# Editing a minibinder against the ferredoxin of isoprene monooxygenase

The target is the ferredoxin component of a bacterial isoprene monooxygenase, a small protein that passes electrons within the enzyme system.

Target sequence: MADGQDNDFVDLISEDELWNDEMESFDVGDDEVLLMKVNGEVRAYDGICPHQSISLIEGEFDNGVLTCRAHEWQFDALTGAGINPRDTCLIRHDVRIVDGVIQVRLKSPAQAQH

The starting design was a helical minibinder of 78 residues.

Starting sequence: QLSVSESFARMVASIEREFGREMSDSQMVDFGDEFPEIFVALVEKQFPNFTKEDFAQMSASERWVMSKYRRLQRKLRR

A model of the two together, with the target as the first chain:
């Protein structure tokens, strides 16, 4: 099983199935991943709002701004940086496109903690 | 031929008539979660061939509702 060394990435969806200004959520193991396309660029974030345990897929996306439904925390969708409040940010996962398929690599719990 | 915005407005009116009340975009999304088959059917009645080009012409609030439709359609899988 030689592919285990390079198999940090997981297939999510065809790039053509994710339209610009659209978002989708995926369960990858025990984690929820928010996938979105902003200005033609694909981004993957942790799917849970950093303030509350609510899924960001329930939020609104408008003009490059993602708004969490519960407390209306706002984030820049391209960078993940908090807009309101400014001292937060989304957890950003690695993405790539291989043979037309969007793939994501999550930070492990051990890598994310310290 | 109806514009994309006119088709969306007719879709909304059809949903509102079905439930006898005015509905915000967020209420439309919540309705889709509660009654996904009905929501998808009402969308497809007005948009039987919804395309990426149609989606691109929509406002952000229209796209929010139609993106929900696309997610529910995928979950319902034939």
């Amino acid at each position: 099983m030689a592919d285990g060394q390079d198999n940090d990435f997981v297939d999510l969806i065809s790039e053509d199935e994710l339209w610009n200004d659209e978002m989708e959520s995926f369960d990858v193991g025990d984690d929820e991943v928010l996938l979105m396309k902003v200005n033609g660029e694909v981004r993957a974030y942790d799917g849970i709002c950093p303030h509350q345990s609510i899924s960001l897929i329930e939020g609104e996306f408008d003009n490059g701004v993602l708004t969490c439904r519960a407390h209306e925390w706002q984030f820049d969708a391209l960078t993940g940086a908090g807009i309101n409040p400014r001292d937060t940010c989304l957890i950003r996962h690695d993405v790539r496109i291989v043979d037309g398929v969007i793939q994501v690599r999550l930070k492990s719990p051990a890598q994310a903690q310290h | 031929q109806l514009s994309v915005s006119e088709s969306f407005a007719r879709m909304v009116a059809s949903i509102e008539r079905e439930f006898g009340r005015e509905m915000s975009d967020s209420q439309m999304v919540d309705f889709g979660d509660e009654f996904p088959e009905i929501f998808v059917a009402l969308v497809e009645k007005q948009f039987p061939n919804f395309t990426k080009e149609d989606f691109a012409q929509m406002s952000a609030s229209e796209r929010w509702v139609m993106s929900k439709y696309r997610r529910l359609q995928r979950k319902l899988r034939r």

The site on the target is largely acidic, with E17, D21, E22, E24, E58, E60 and D62 spread over helices and strands. Loops contribute the aromatic W19 and the basic R69. The binder approached mainly with helices 4 and 5.

Every structure and outcome described here was computed, and none was measured. Each step was made on the best design so far, called the current lead, and compared with it.

## Step 1: E22D

E22D was predicted to be tolerated. This binder loop residue had no steady contact with the target as either glutamate or the shorter aspartate. The edit was not carried forward.

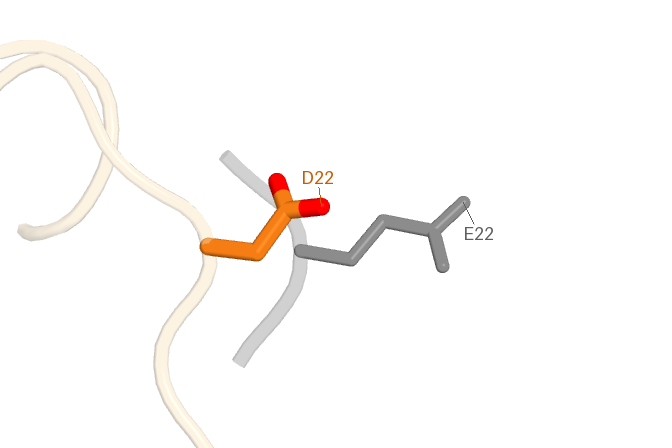
Binder edit E22D, with the old side chain gray and the new one orange; target residues are blue in close-ups, but none is near enough to appear here. Each close-up shows one of several predicted models, with close polar atoms joined by dashes; the description keeps to bonds found in a majority of the models.

## Step 2: R70K

With R70K, predicted affinity held steady. On helix 5, lysine reproduced arginine's salt bridge with target E22, its hydrogen bond to the E17 backbone and its packing against W19 and E22. Either long, positive side chain apparently suited this spot. The current lead retained arginine.

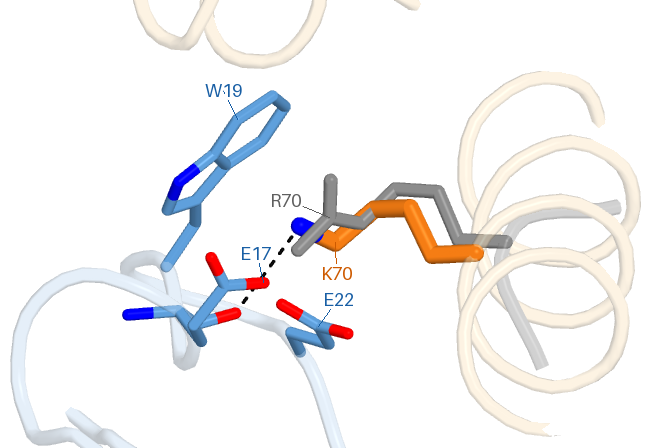
R70K with target E17, W19 and E22.

## Step 3: D30E

D30E left the binder about as likely to bind, by the model. Both acids formed a salt bridge from helix 2 to target R69, so the extra length seemed to matter little. Aspartate stayed.

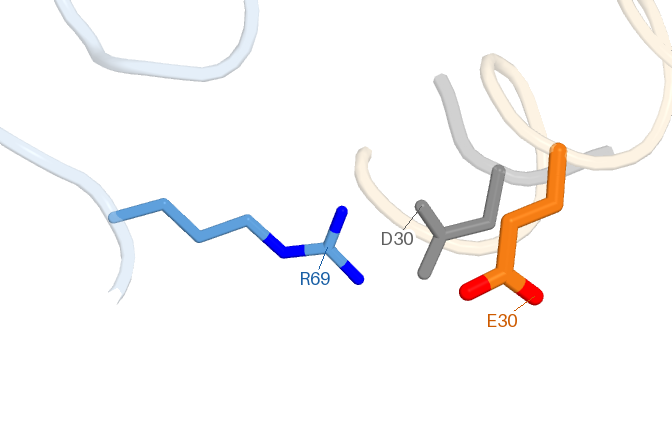
D30E with target R69.

## Step 4: K68A

K68A was predicted to be advantageous and became the current lead. Neither residue at this helix 5 position touched the target steadily, and binder R71 even lost its hydrogen bond to the target's M23 backbone. The contacts did not explain the gain, though alanine's strong preference for helices may have helped.

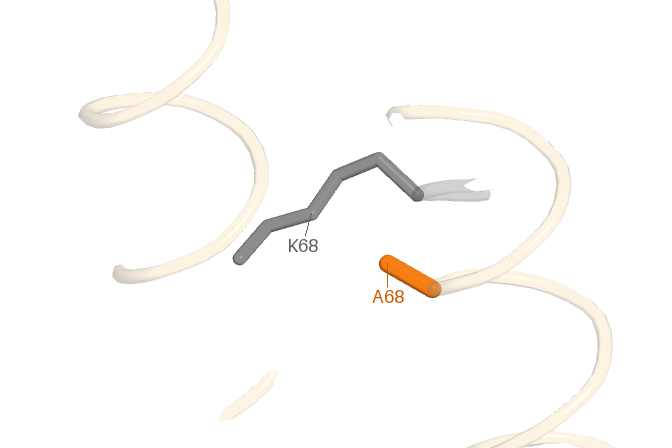
K68A, with no target residue close enough to draw.

## Step 5: F50Y

Predicted affinity fell with F50Y, which was dropped. Both rings packed against target W19 from a binder loop. Elsewhere, binder R74 gained a hydrogen bond to the E17 backbone, but binder S67 and R63 lost hold of target E22 and D21, respectively. The added hydroxyl may have nudged the binder into a poorer fit.

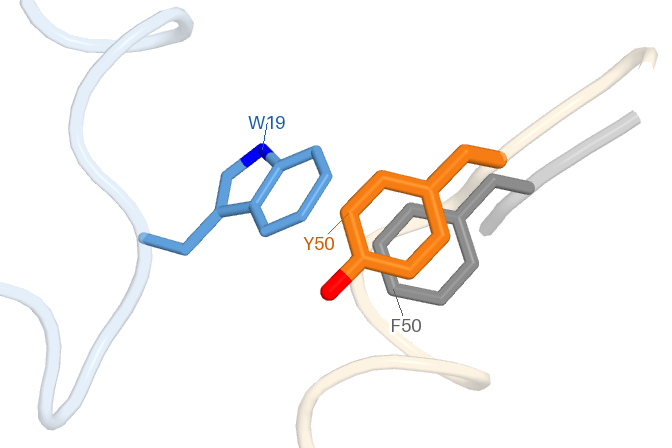
F50Y with target W19.

## Step 6: R74A

R74A was predicted to be severely damaging. Arginine had reached from helix 5 to form salt bridges with target E17 and E24, whereas alanine made no steady contact. This single edit suggested that pairing with those acids was central to the interface. R74 was retained.

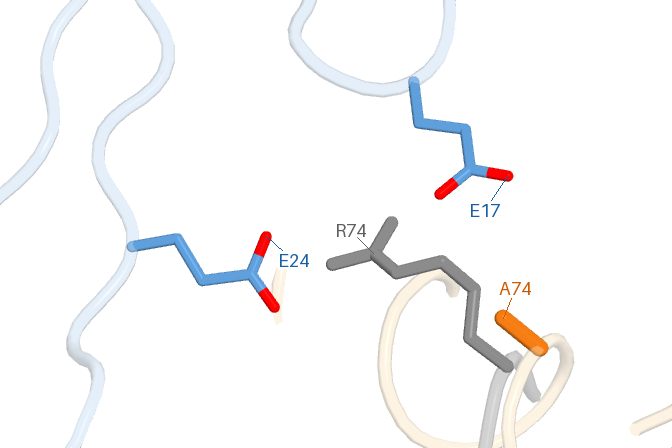
R74A with target E17 and E24.

## Step 7: S67R/R70M/R74I

S67R/R70M/R74I made the binder far less likely to bind, by the model, and was discarded. Binder S67 had hydrogen-bonded to target E22, while R70 and R74 had paired with E22, E17 and E24. The variant could not be placed on the target with confidence, so its contacts were unknown. Losing the charge at 74 was a plausible cause, given step 6, but the three helix 5 edits could not be separated.

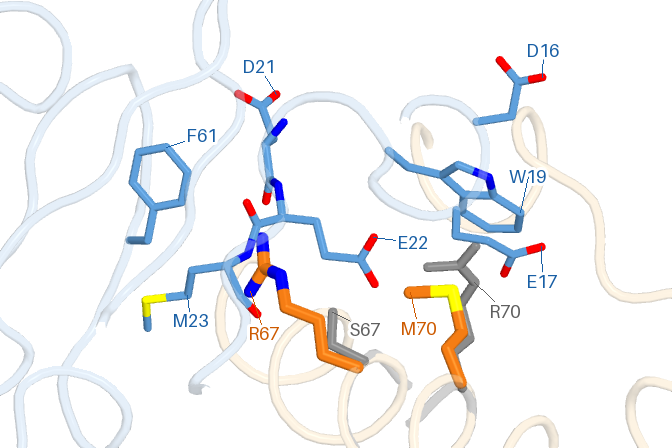
R70M and S67R laid onto the earlier design's pose, with target residues including E17, W19, E22 and M23.

## Step 8: F55R

Predicted affinity dropped sharply with F55R, and the edit was rejected. On helix 4, arginine packed against target W19 and E22 as phenylalanine had, and added a hydrogen bond to the D21 backbone. However, binder R74 lost its salt bridge with E17, and binder A60 and R63 lost their packing against D62 and D21. Even on an acidic surface, a flexible positive side chain was apparently a poor substitute for a rigid aromatic ring.

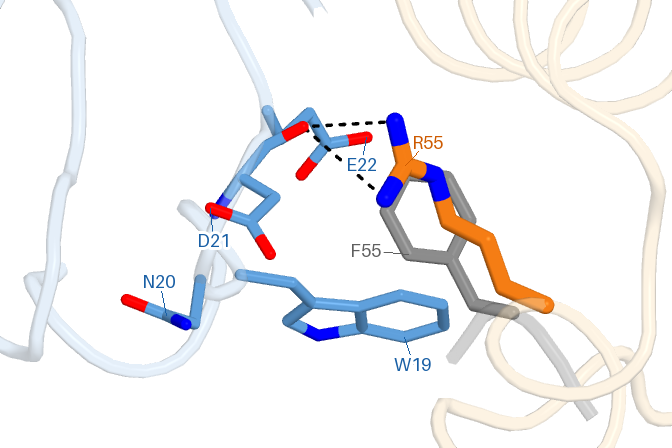
F55R with target W19, N20, D21 and E22.

## Step 9: S67N

S67N raised predicted affinity and joined K68A in the current lead. Asparagine kept serine's hydrogen bond and packing with target E22, and its longer amide side chain also hydrogen-bonded to the M23 backbone. Binder W64 gained packing against target E60, while R63 lost contact with D21. The new link from helix 5 to a target strand probably contributed to the gain.

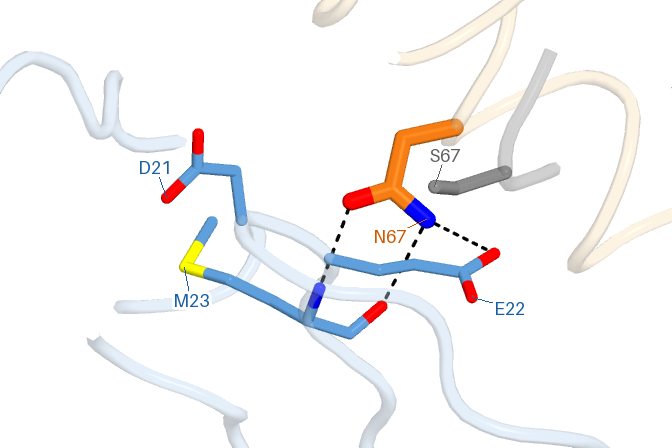
S67N with target D21, E22 and M23.

## Step 10: K52L

The binder was less likely to bind with K52L, by the model, so lysine stayed. Both side chains packed against target W19 from helix 4, and the variant even gained a salt bridge between binder R63 and target D21. The contacts offered no clear reason for the decline. Lysine's charge may have suited the tryptophan ring or the acidic surroundings.

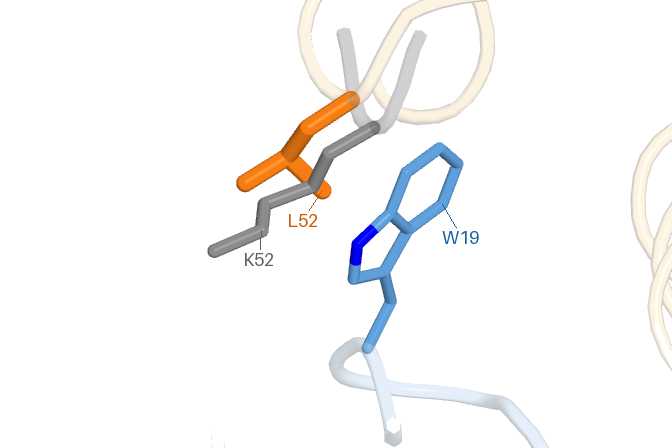
K52L with target W19.

## Step 11: T51I

T51I was predicted to be damaging and was set aside. Both residues only grazed target W19, and binder W64 shifted its packing from target E60 to G59. The cause was unclear, although a threonine just before a helix often caps it with its hydroxyl, which isoleucine lacks.

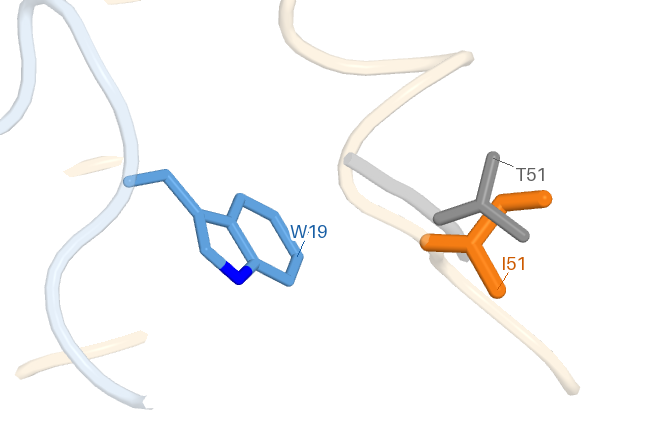
T51I with target W19.

## Step 12: S26K/F55W/Q57E

Predicted affinity rose with S26K/F55W/Q57E, and all three edits entered the current lead. Tryptophan preserved phenylalanine's packing against target W19, D21 and E22, and added a hydrogen bond to the N20 backbone. An indole offers both a broad ring and a hydrogen bond donor, making it a plausible contributor, but no variant isolated it.

On helix 2, lysine packed against target R69, which serine had only brushed, at the price of bringing like charges together. Position 57 on helix 4 made no steady contact before or after. Binder N67 lost its hydrogen bond to target E22.

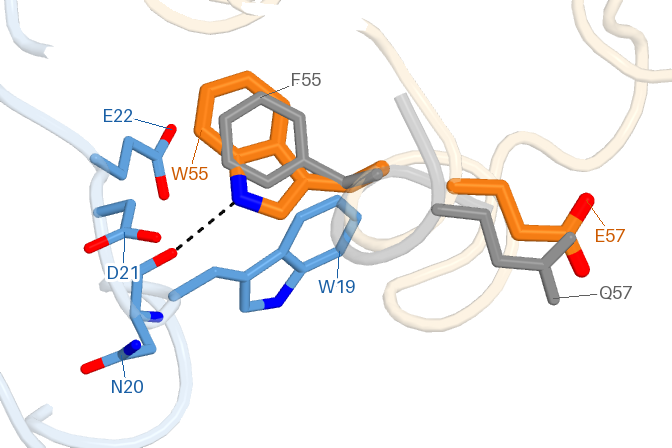
F55W and Q57E with target W19, N20, D21 and E22.

## Step 13: S24T

S24T made no real difference to predicted affinity. Neither residue in this binder loop contacted the target steadily, and W55 lost its packing against target D21 without apparent cost. The edit was not kept.

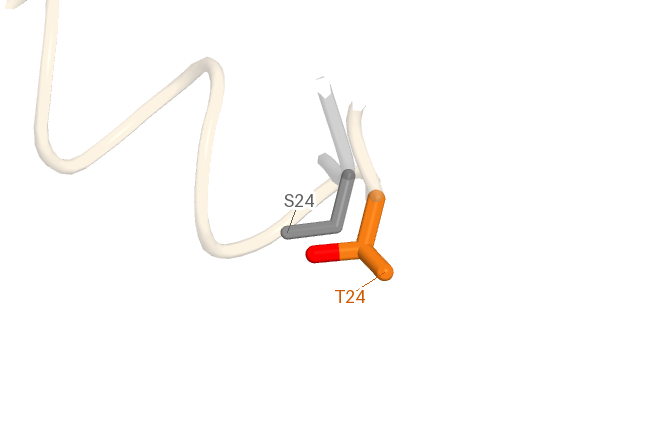
S24T, with no target residue close enough to draw.

## Step 14: K26M/K52E/R71A

K26M/K52E/R71A lowered predicted affinity, leaving the current lead unchanged. Methionine still packed against target R69, now without a like charge. Glutamate still lay against W19 but brought negative charge to an acidic site. Alanine on helix 5 gave up arginine's packing against target E24 and I57, retaining only a glancing contact with E24. Either of the last two edits could have been costly, but neither was tested alone.

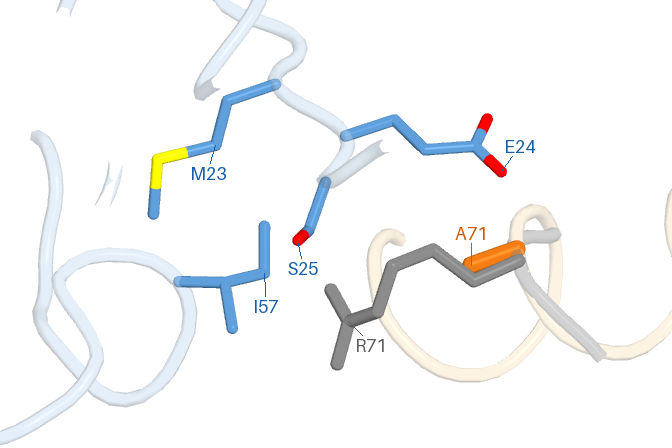
R71A with target M23, E24, S25 and I57.

## Step 15: F35H

F35H was predicted to be neutral. This binder loop position made no steady target contact with either ring, and phenylalanine remained.

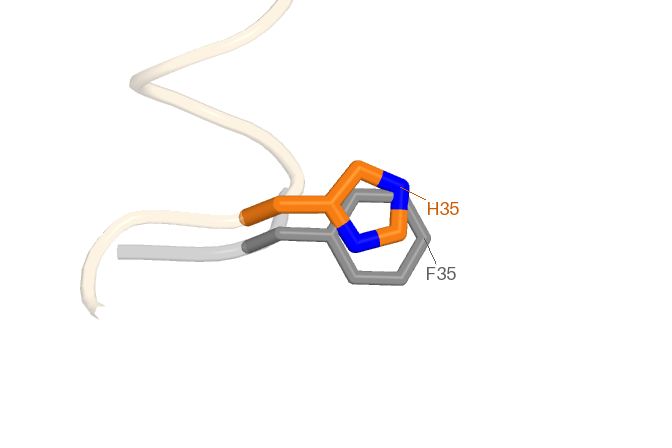
F35H, with no target residue close enough to draw.

## Step 16: K26A/W64R/K75R

Together, K26A/W64R/K75R were predicted to be tolerated. Alanine removed the like charge beside target R69, along with most of that contact. On helix 5, R64 kept tryptophan's hydrogen bonds to the E58 and G59 backbone, but lost the packing against E60 and placed its own positive charge near R69. R75 just reached target S25, where lysine had made no steady contact. Binder D30 and R63 formed salt bridges with target R69 and D21, respectively. Gains and losses may have cancelled, and none of these edits was kept.

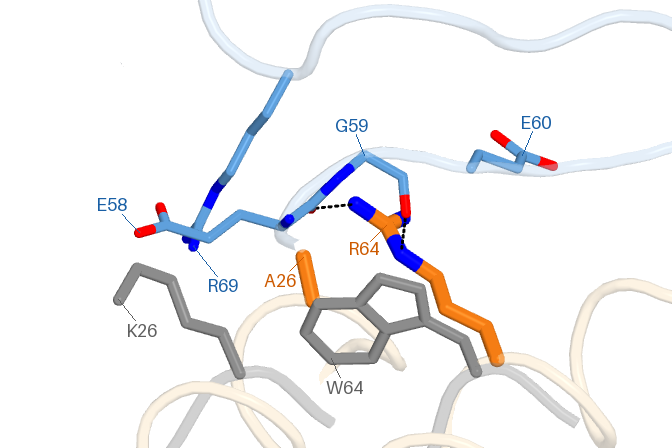
W64R and K26A with target E58, G59, E60 and R69.

## The final design

The best design overall came from step 12 and carried S26K/F55W/Q57E/S67N/K68A. By the model, it was far more likely to bind than the starting design, and its interface was predicted with confidence.

Final sequence: QLSVSESFARMVASIEREFGREMSDKQMVDFGDEFPEIFVALVEKQFPNFTKEDWAEMSASERWVMNAYRRLQRKLRR

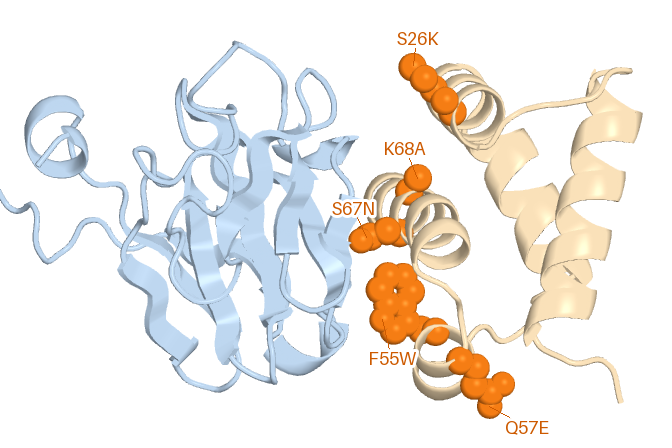
The final complex, with the target pale blue, the binder pale orange and the side chains that differ from the start as orange spheres.

## What this target wants from a binder

The predictions favor long, positive side chains on helix 5, facing target E17, E22 and E24. The clearest case was binder R74. Position 70 accepted arginine or lysine, while R71 packed against target E24 and I57 and R77 paired with E17 in the final design.

Around target W19, they favor phenylalanine at binder position 50, lysine at 52 and an aromatic ring at 55, which was tryptophan in the best design. They also favor asparagine at 67, able to reach the target's M23 backbone, and alanine at 68, just off the interface. Binder A60 and W64 extended the contact to target D62 and E58 through E60.

The predictions argue against removing the charge at 74, replacing the ring at 55 with arginine, or adding a hydroxyl at 50. Extra hydrophobicity near W19, as isoleucine at 51 or leucine at 52, also lowered predicted affinity. Edits to binder loop positions 22, 24 and 35, which had no steady target contact, offered no predicted gain.